# Nanobody replacements against FlgN

The target was the flagellar protein FlgN from Phycisphaerales, possibly a single domain of it.

Target sequence: MSAVTQQHTQRLEDILRGLMAEHETLIELTSKHREALRASDATEMSRIAARRSAVNARIVELDRQRAELVSELAQALDMQGAGMTVRALIAAIGGQPAKQLSSLAEKLRQLIEKARIEQAALRDATAAVAGHLGGVLTQVVRTCSVGQTYNARGKMAPGTAMPAAMDLRH

Starting nanobody, numbered sequentially along the chain: QVQLAESGGGLVQPGGSLRLSCSASGGTYGIYTVGWYRQAPGKQRELVASIATYDKSDTNYADSVKGRFTISRDNVEKRVYLEMNNLKPEDTAVYYCNAKSSSTDYWGQGTQVTVSS

All structures and outcomes here were computed rather than measured, so every statement about binding is a prediction.

## Y29F/Y54W

In the binder, Y29 of CDR1 rested against target R58 and L62, and Y54 of CDR2 against target R17, M20 and A21. My guess is that Y29F/Y54W weakened binding. The candidate could not be placed reliably on FlgN, and the pairing obscured each replacement's share. The starting design remained the running best.

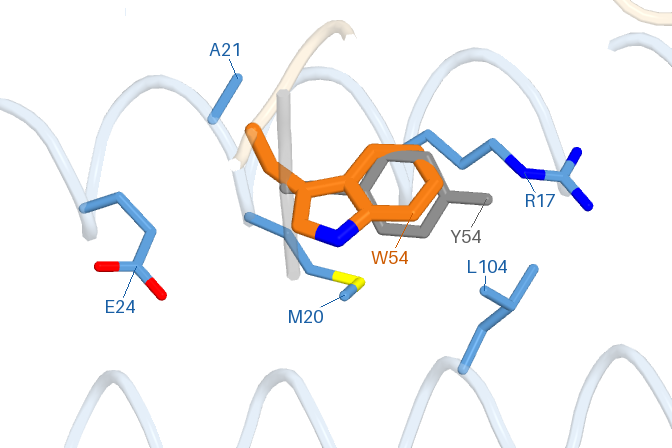
Y54W is shown with the old side chain in gray, the new one in orange, and target R17, M20, A21, E24 and L104 in blue. Here and below, any dashes link polar atoms that lie close in one sampled model; some don't hold up in repeat predictions, and the text doesn't count them.

## Y54N

This candidate put a small amide in place of the ring covering target R17, M20 and A21. Y54N likely made the binder looser than the running best. No dependable pose emerged, perhaps because asparagine left that patch exposed.

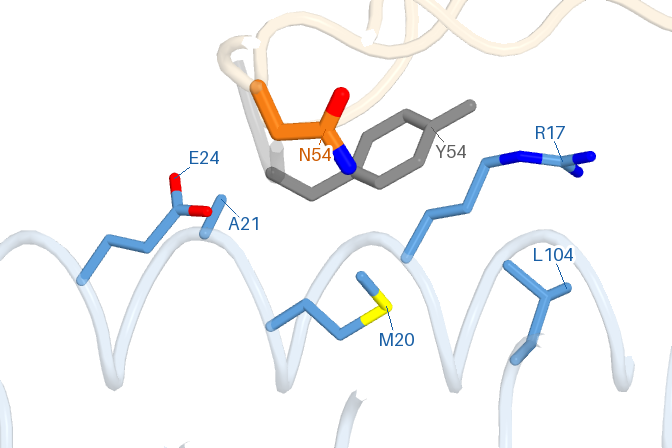
Y54N is shown with target R17, M20, A21, E24 and L104.

## Y29L/S102V

Binder Y29 lay against target R58 and L62, while S102 in CDR3 hydrogen-bonded to target D14. For binding, Y29L/S102V was predicted to be harmful. The binder's placement became uncertain. Valine lacks serine's hydrogen-bonding hydroxyl, but either replacement could have been responsible.

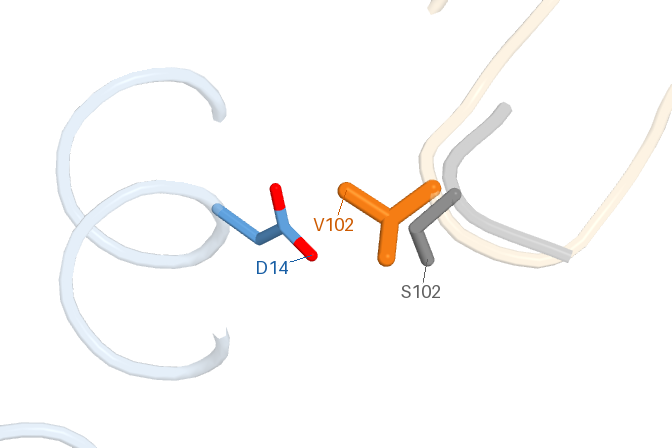
S102V, laid onto the earlier design's pose, is shown with target D14.

## Y54M

Methionine offered a flexible, nonpolar alternative to the tyrosine on target R17, M20 and A21. My guess is that Y54M weakened binding. The complex was poorly defined, suggesting that hydrophobicity alone could not substitute for the ring.

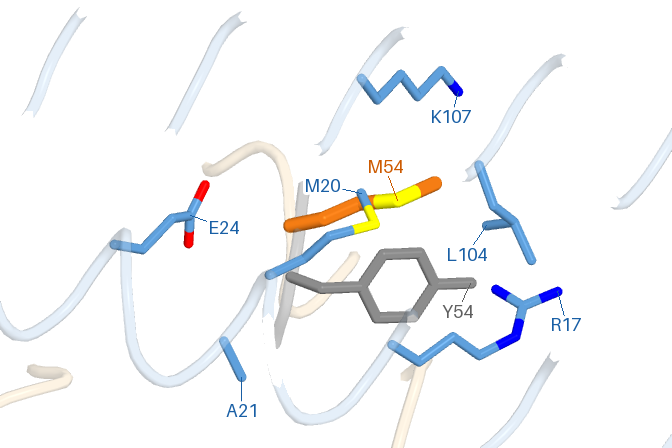
Y54M is shown with target R17, M20, A21, E24, L104 and K107.

## Y54R/D55Y

These CDR2 replacements removed the ring on target R17, M20 and A21 and the aspartate salt-bridged to target K107. Y54R/D55Y likely loosened binding relative to the running best. No trustworthy pose was found. Lost packing, lost charge pairing or both could have contributed.

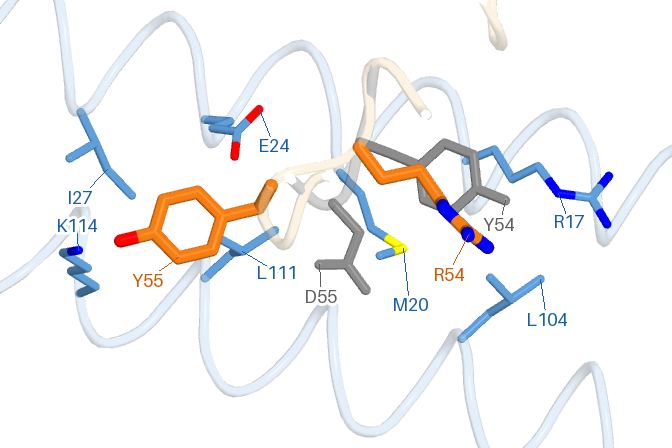
Y54R/D55Y, laid onto the earlier design's pose, is shown with target R17, M20, E24, I27, L104, L111 and K114.

## Y54W

Tryptophan, this time alone, enlarged the aromatic side chain facing target R17, M20 and A21. For binding, Y54W was predicted to be harmful. The candidate had no reliable placement, so aromaticity seemed insufficient. Tyrosine's size or hydroxyl may also have mattered.

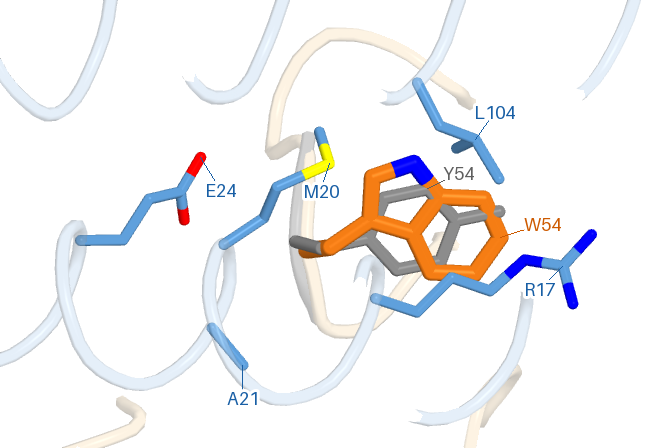
Y54W is shown with target R17, M20, A21, E24 and L104.

## Y54D

Here a short acid replaced the tyrosine lying on target R17, M20 and A21. My guess is that Y54D weakened binding. The pose was unresolved, and any attraction to R17 apparently failed to compensate for the missing ring.

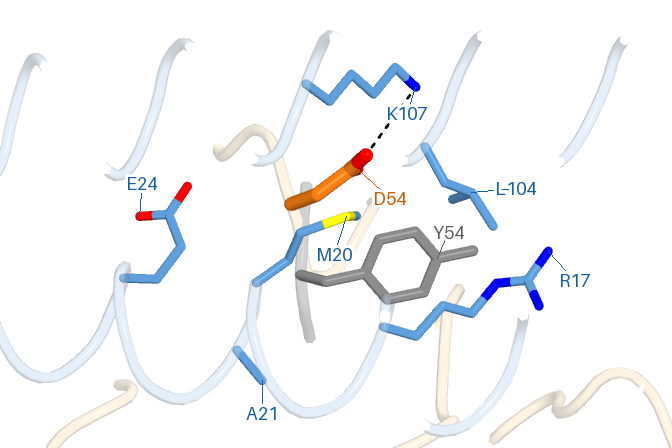
Y54D is shown with target R17, M20, A21, E24, L104 and K107.

## Y54R

Arginine alone now replaced the ring contacting target R17, M20 and A21. Y54R likely made a looser binder than the running best. No convincing complex formed in the model. Besides the different shape, a positive charge beside R17 may have been unfavorable.

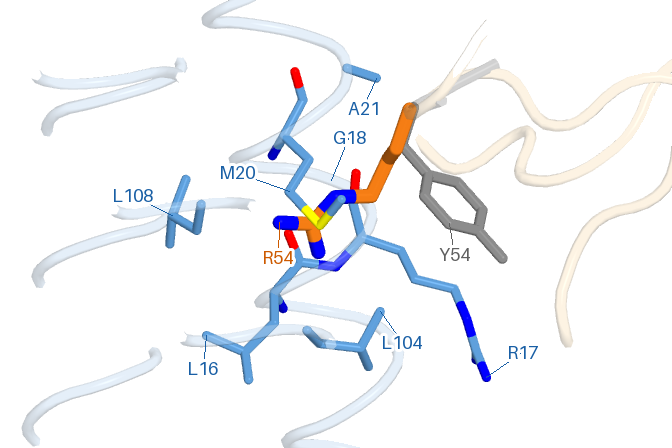
Y54R, laid onto the earlier design's pose, is shown with target L16, R17, G18, M20, A21, L104 and L108.

## T53K

Binder T53 in CDR2 only grazed target A21 and E24. For binding, T53K was predicted to be harmful. The binder's position became doubtful. A long lysine may have crowded the helix or disturbed the loop carrying Y54.

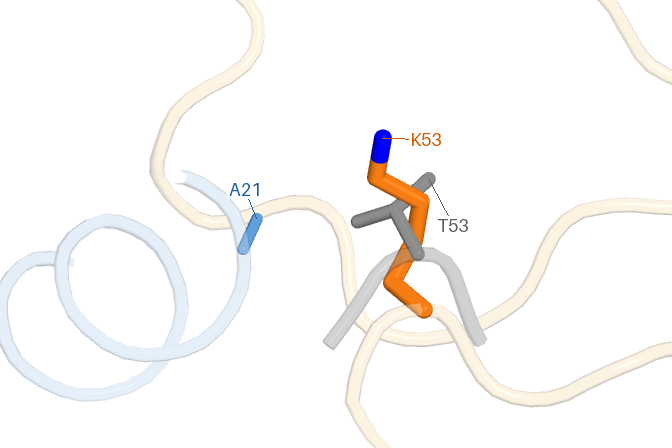
T53K is shown with target A21.

## D55I

Binder D55 formed a salt bridge with target K107. My guess is that D55I weakened binding. The candidate lacked a credible pose, plausibly because isoleucine could not pair with the lysine. None of the replacements so far was carried forward.

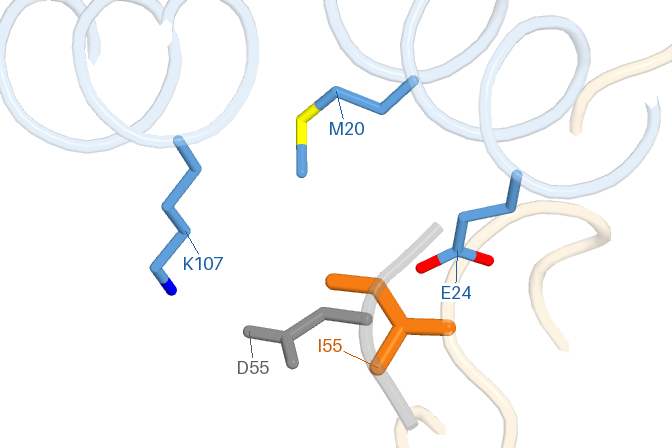
D55I is shown with target M20, E24 and K107.

## D105S

Binder D105 in CDR3 had no consistent contact with the target. D105S likely tightened binding, and the candidate became the running best.

S105 made no lasting contact either. Elsewhere, binder K56 gained a backbone hydrogen bond with target E24, while binder D55 came close to that same acid. These contacts did not clearly explain the gain, which may have arisen indirectly through loop shape or overall charge.

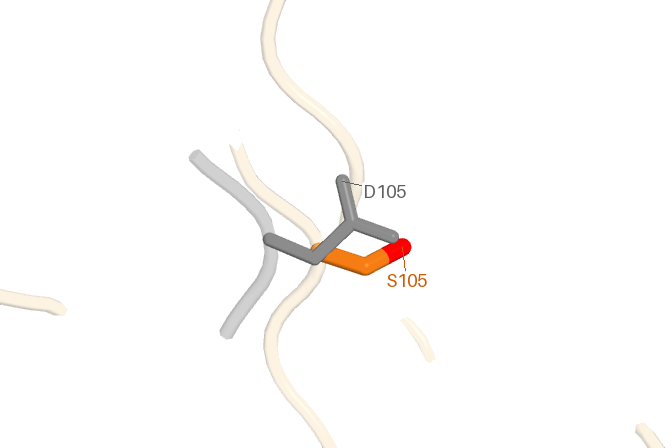
D105S is shown with no target residue close enough to be drawn.

## K56I

Binder K56 in CDR2, initially salt-bridged to target E28, now had a backbone hydrogen bond with target E24. For binding, K56I was predicted to be essentially inconsequential, and it was not kept.

I56 preserved the backbone bond, suggesting that lysine's charge was dispensable. Binder framework residues R73 and E77 gained salt bridges with target E28 and R47, respectively, without a net benefit.

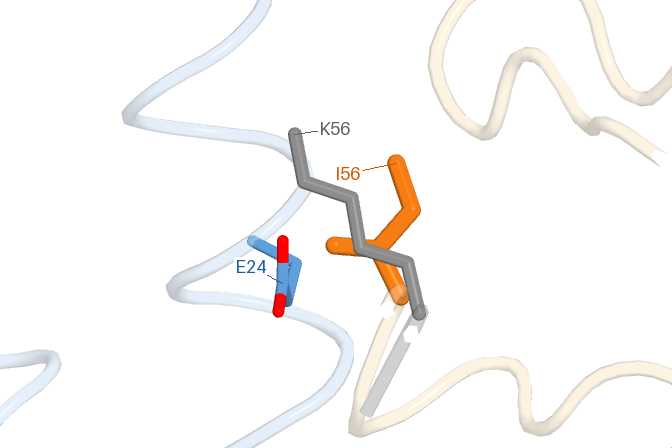
K56I is shown with target E24.

## T53G/K56R

Binder T53 brushed target A21 and E24, and K56 had its backbone hydrogen bond with E24. My guess is that T53G/K56R greatly weakened binding, so the running best stood. The model offered no dependable placement. Glycine may have made CDR2 too flexible, but arginine's effect was not isolated.

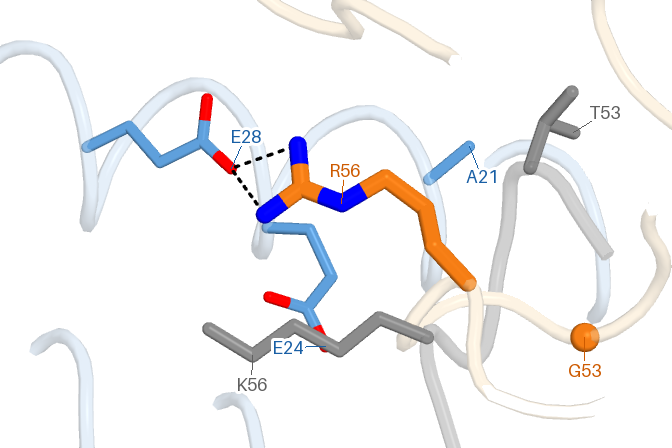
T53G/K56R is shown with target A21, E24 and E28.

## Y54R

In the running best, which carried D105S, binder Y54 touched target L104 as well as R17, M20 and A21. Y54R likely made this binder much looser and was discarded. The pose was again uncertain, consistent with a patch that suited tyrosine's particular shape and chemistry.

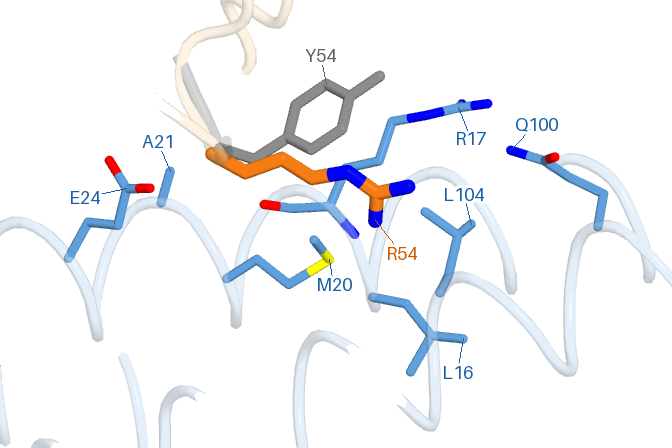
Y54R, laid onto the earlier design's pose, is shown with target L16, R17, M20, A21, E24, Q100 and L104.

## Y32Q

Binder Y32 in CDR1 leaned on target D14 and R17 and hydrogen-bonded to the D14 backbone. For binding, Y32Q was predicted to be beneficial, and it joined D105S in the running best.

Q32 hydrogen-bonded to D14 and still lay against R17. A slimmer, neutral amide probably suited this spot between opposite charges better than the ring had.

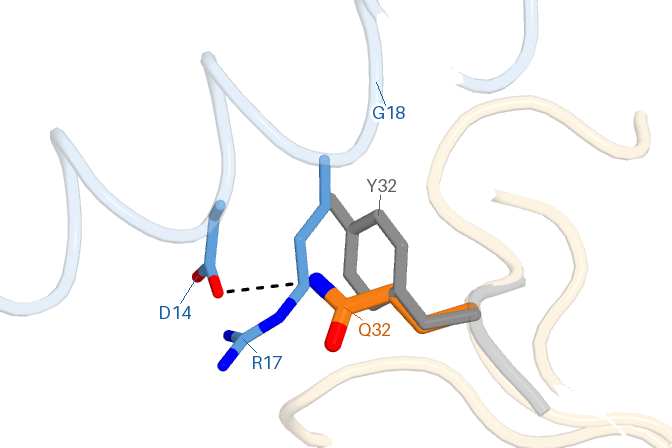
Y32Q is shown with target D14, R17 and G18.

## A52L/K56S

In CDR2, A52 had no persistent target contact, and K56 by now only skimmed target E24. My guess is that A52L/K56S strengthened binding. Both replacements entered the running best.

L52 made no regular contact, and S56 still only skimmed E24. The new interactions came from the binder's framework: R73 formed a salt bridge with target E28, D74 formed one with target K32, and N75 hydrogen-bonded to target T25. A change in CDR2 may have seated the framework better, though neither replacement could be credited alone.

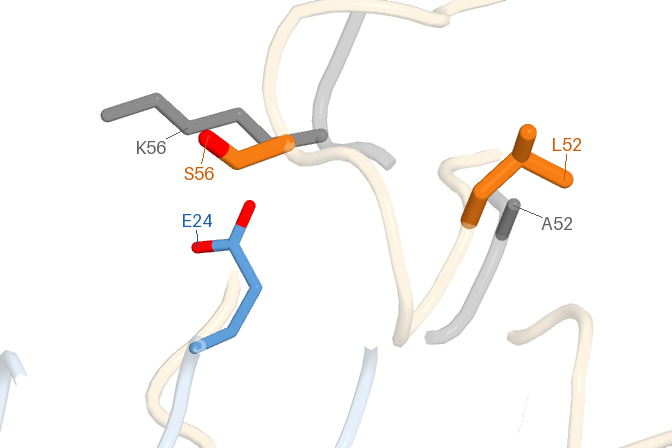
A52L/K56S is shown with target E24.

## Y29F

Binder Y29 no longer touched the target consistently. Y29F, which removed its hydroxyl, likely left the binder about as tight as the running best and was not kept. F29 settled against target R58 and L62, but recovering that contact apparently added little.

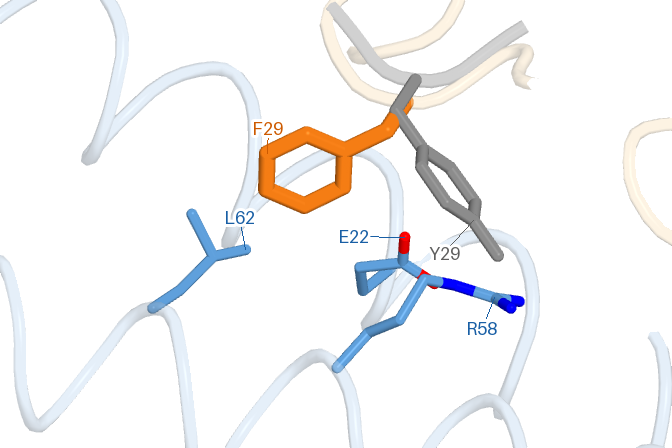
Y29F is shown with target E22, R58 and L62.

## Q32R

Binder Q32 hydrogen-bonded to target D14 and rested against target R17. For binding, Q32R was predicted to be very harmful, and glutamine stayed. No reliable pose remained. Although arginine could in principle pair with D14, repulsion from R17 may have outweighed that attraction.

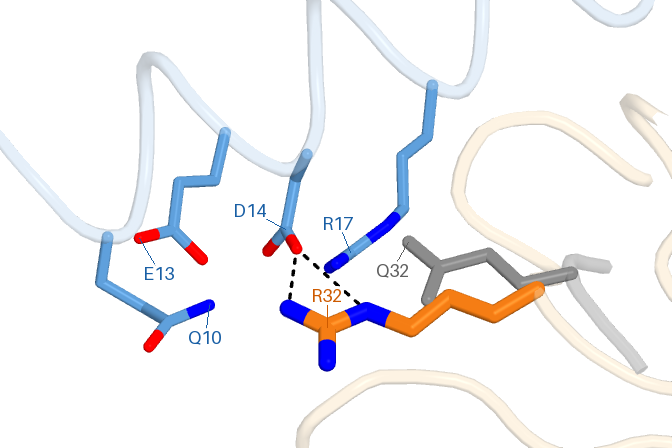
Q32R is shown with target Q10, E13, D14 and R17.

## The overall best design

The best design carried Y32Q/A52L/K56S/D105S. It was predicted to bind far better than the starting nanobody, with a confidently modelled interface.

Final sequence: QVQLAESGGGLVQPGGSLRLSCSASGGTYGIQTVGWYRQAPGKQRELVASILTYDSSDTNYADSVKGRFTISRDNVEKRVYLEMNNLKPEDTAVYYCNAKSSSTSYWGQGTQVTVSS

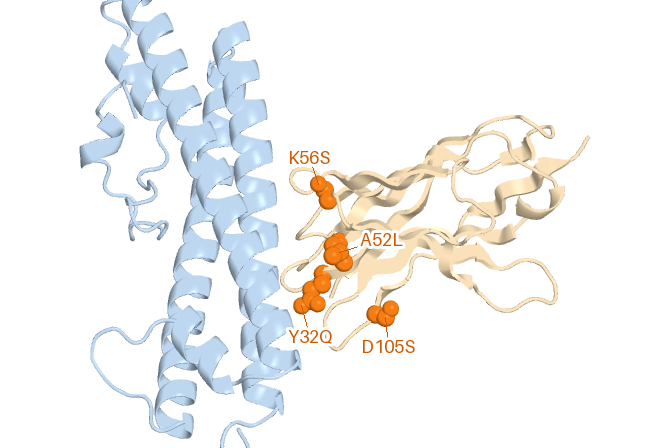
The final complex is shown with the target in pale blue, the binder in pale orange, and side chains that differ from the start as orange spheres.

## What FlgN wanted from a binder

The predictions favored tyrosine at binder position 54, covering target R17, M20 and A21 and hydrogen-bonding to R17. Along the same helical surface, they favored neutral, polar Q32 against target D14 and R17. Binder S102 also hydrogen-bonded to D14, although its replacement was never tested alone. An acid at binder position 55 was preferred, pairing with target K107 despite lying near target E24.

The framework supplied the rest of the modelled interface. Binder R73 paired with target E24 and E28, D74 with K32, and E77 with R51. Binder N75 hydrogen-bonded to target T25, and nonpolar V76 nestled against target E28, L29 and K32. These positions were never varied, so their preferences were inferred from contacts alone.

The predictions also favored serine at binder position 105 and the L52/S56 pair, all with little or no direct contact. They argued against every tested substitute for Y54, as well as arginine at 32, lysine at 53, isoleucine at 55 and the T53G/K56R combination.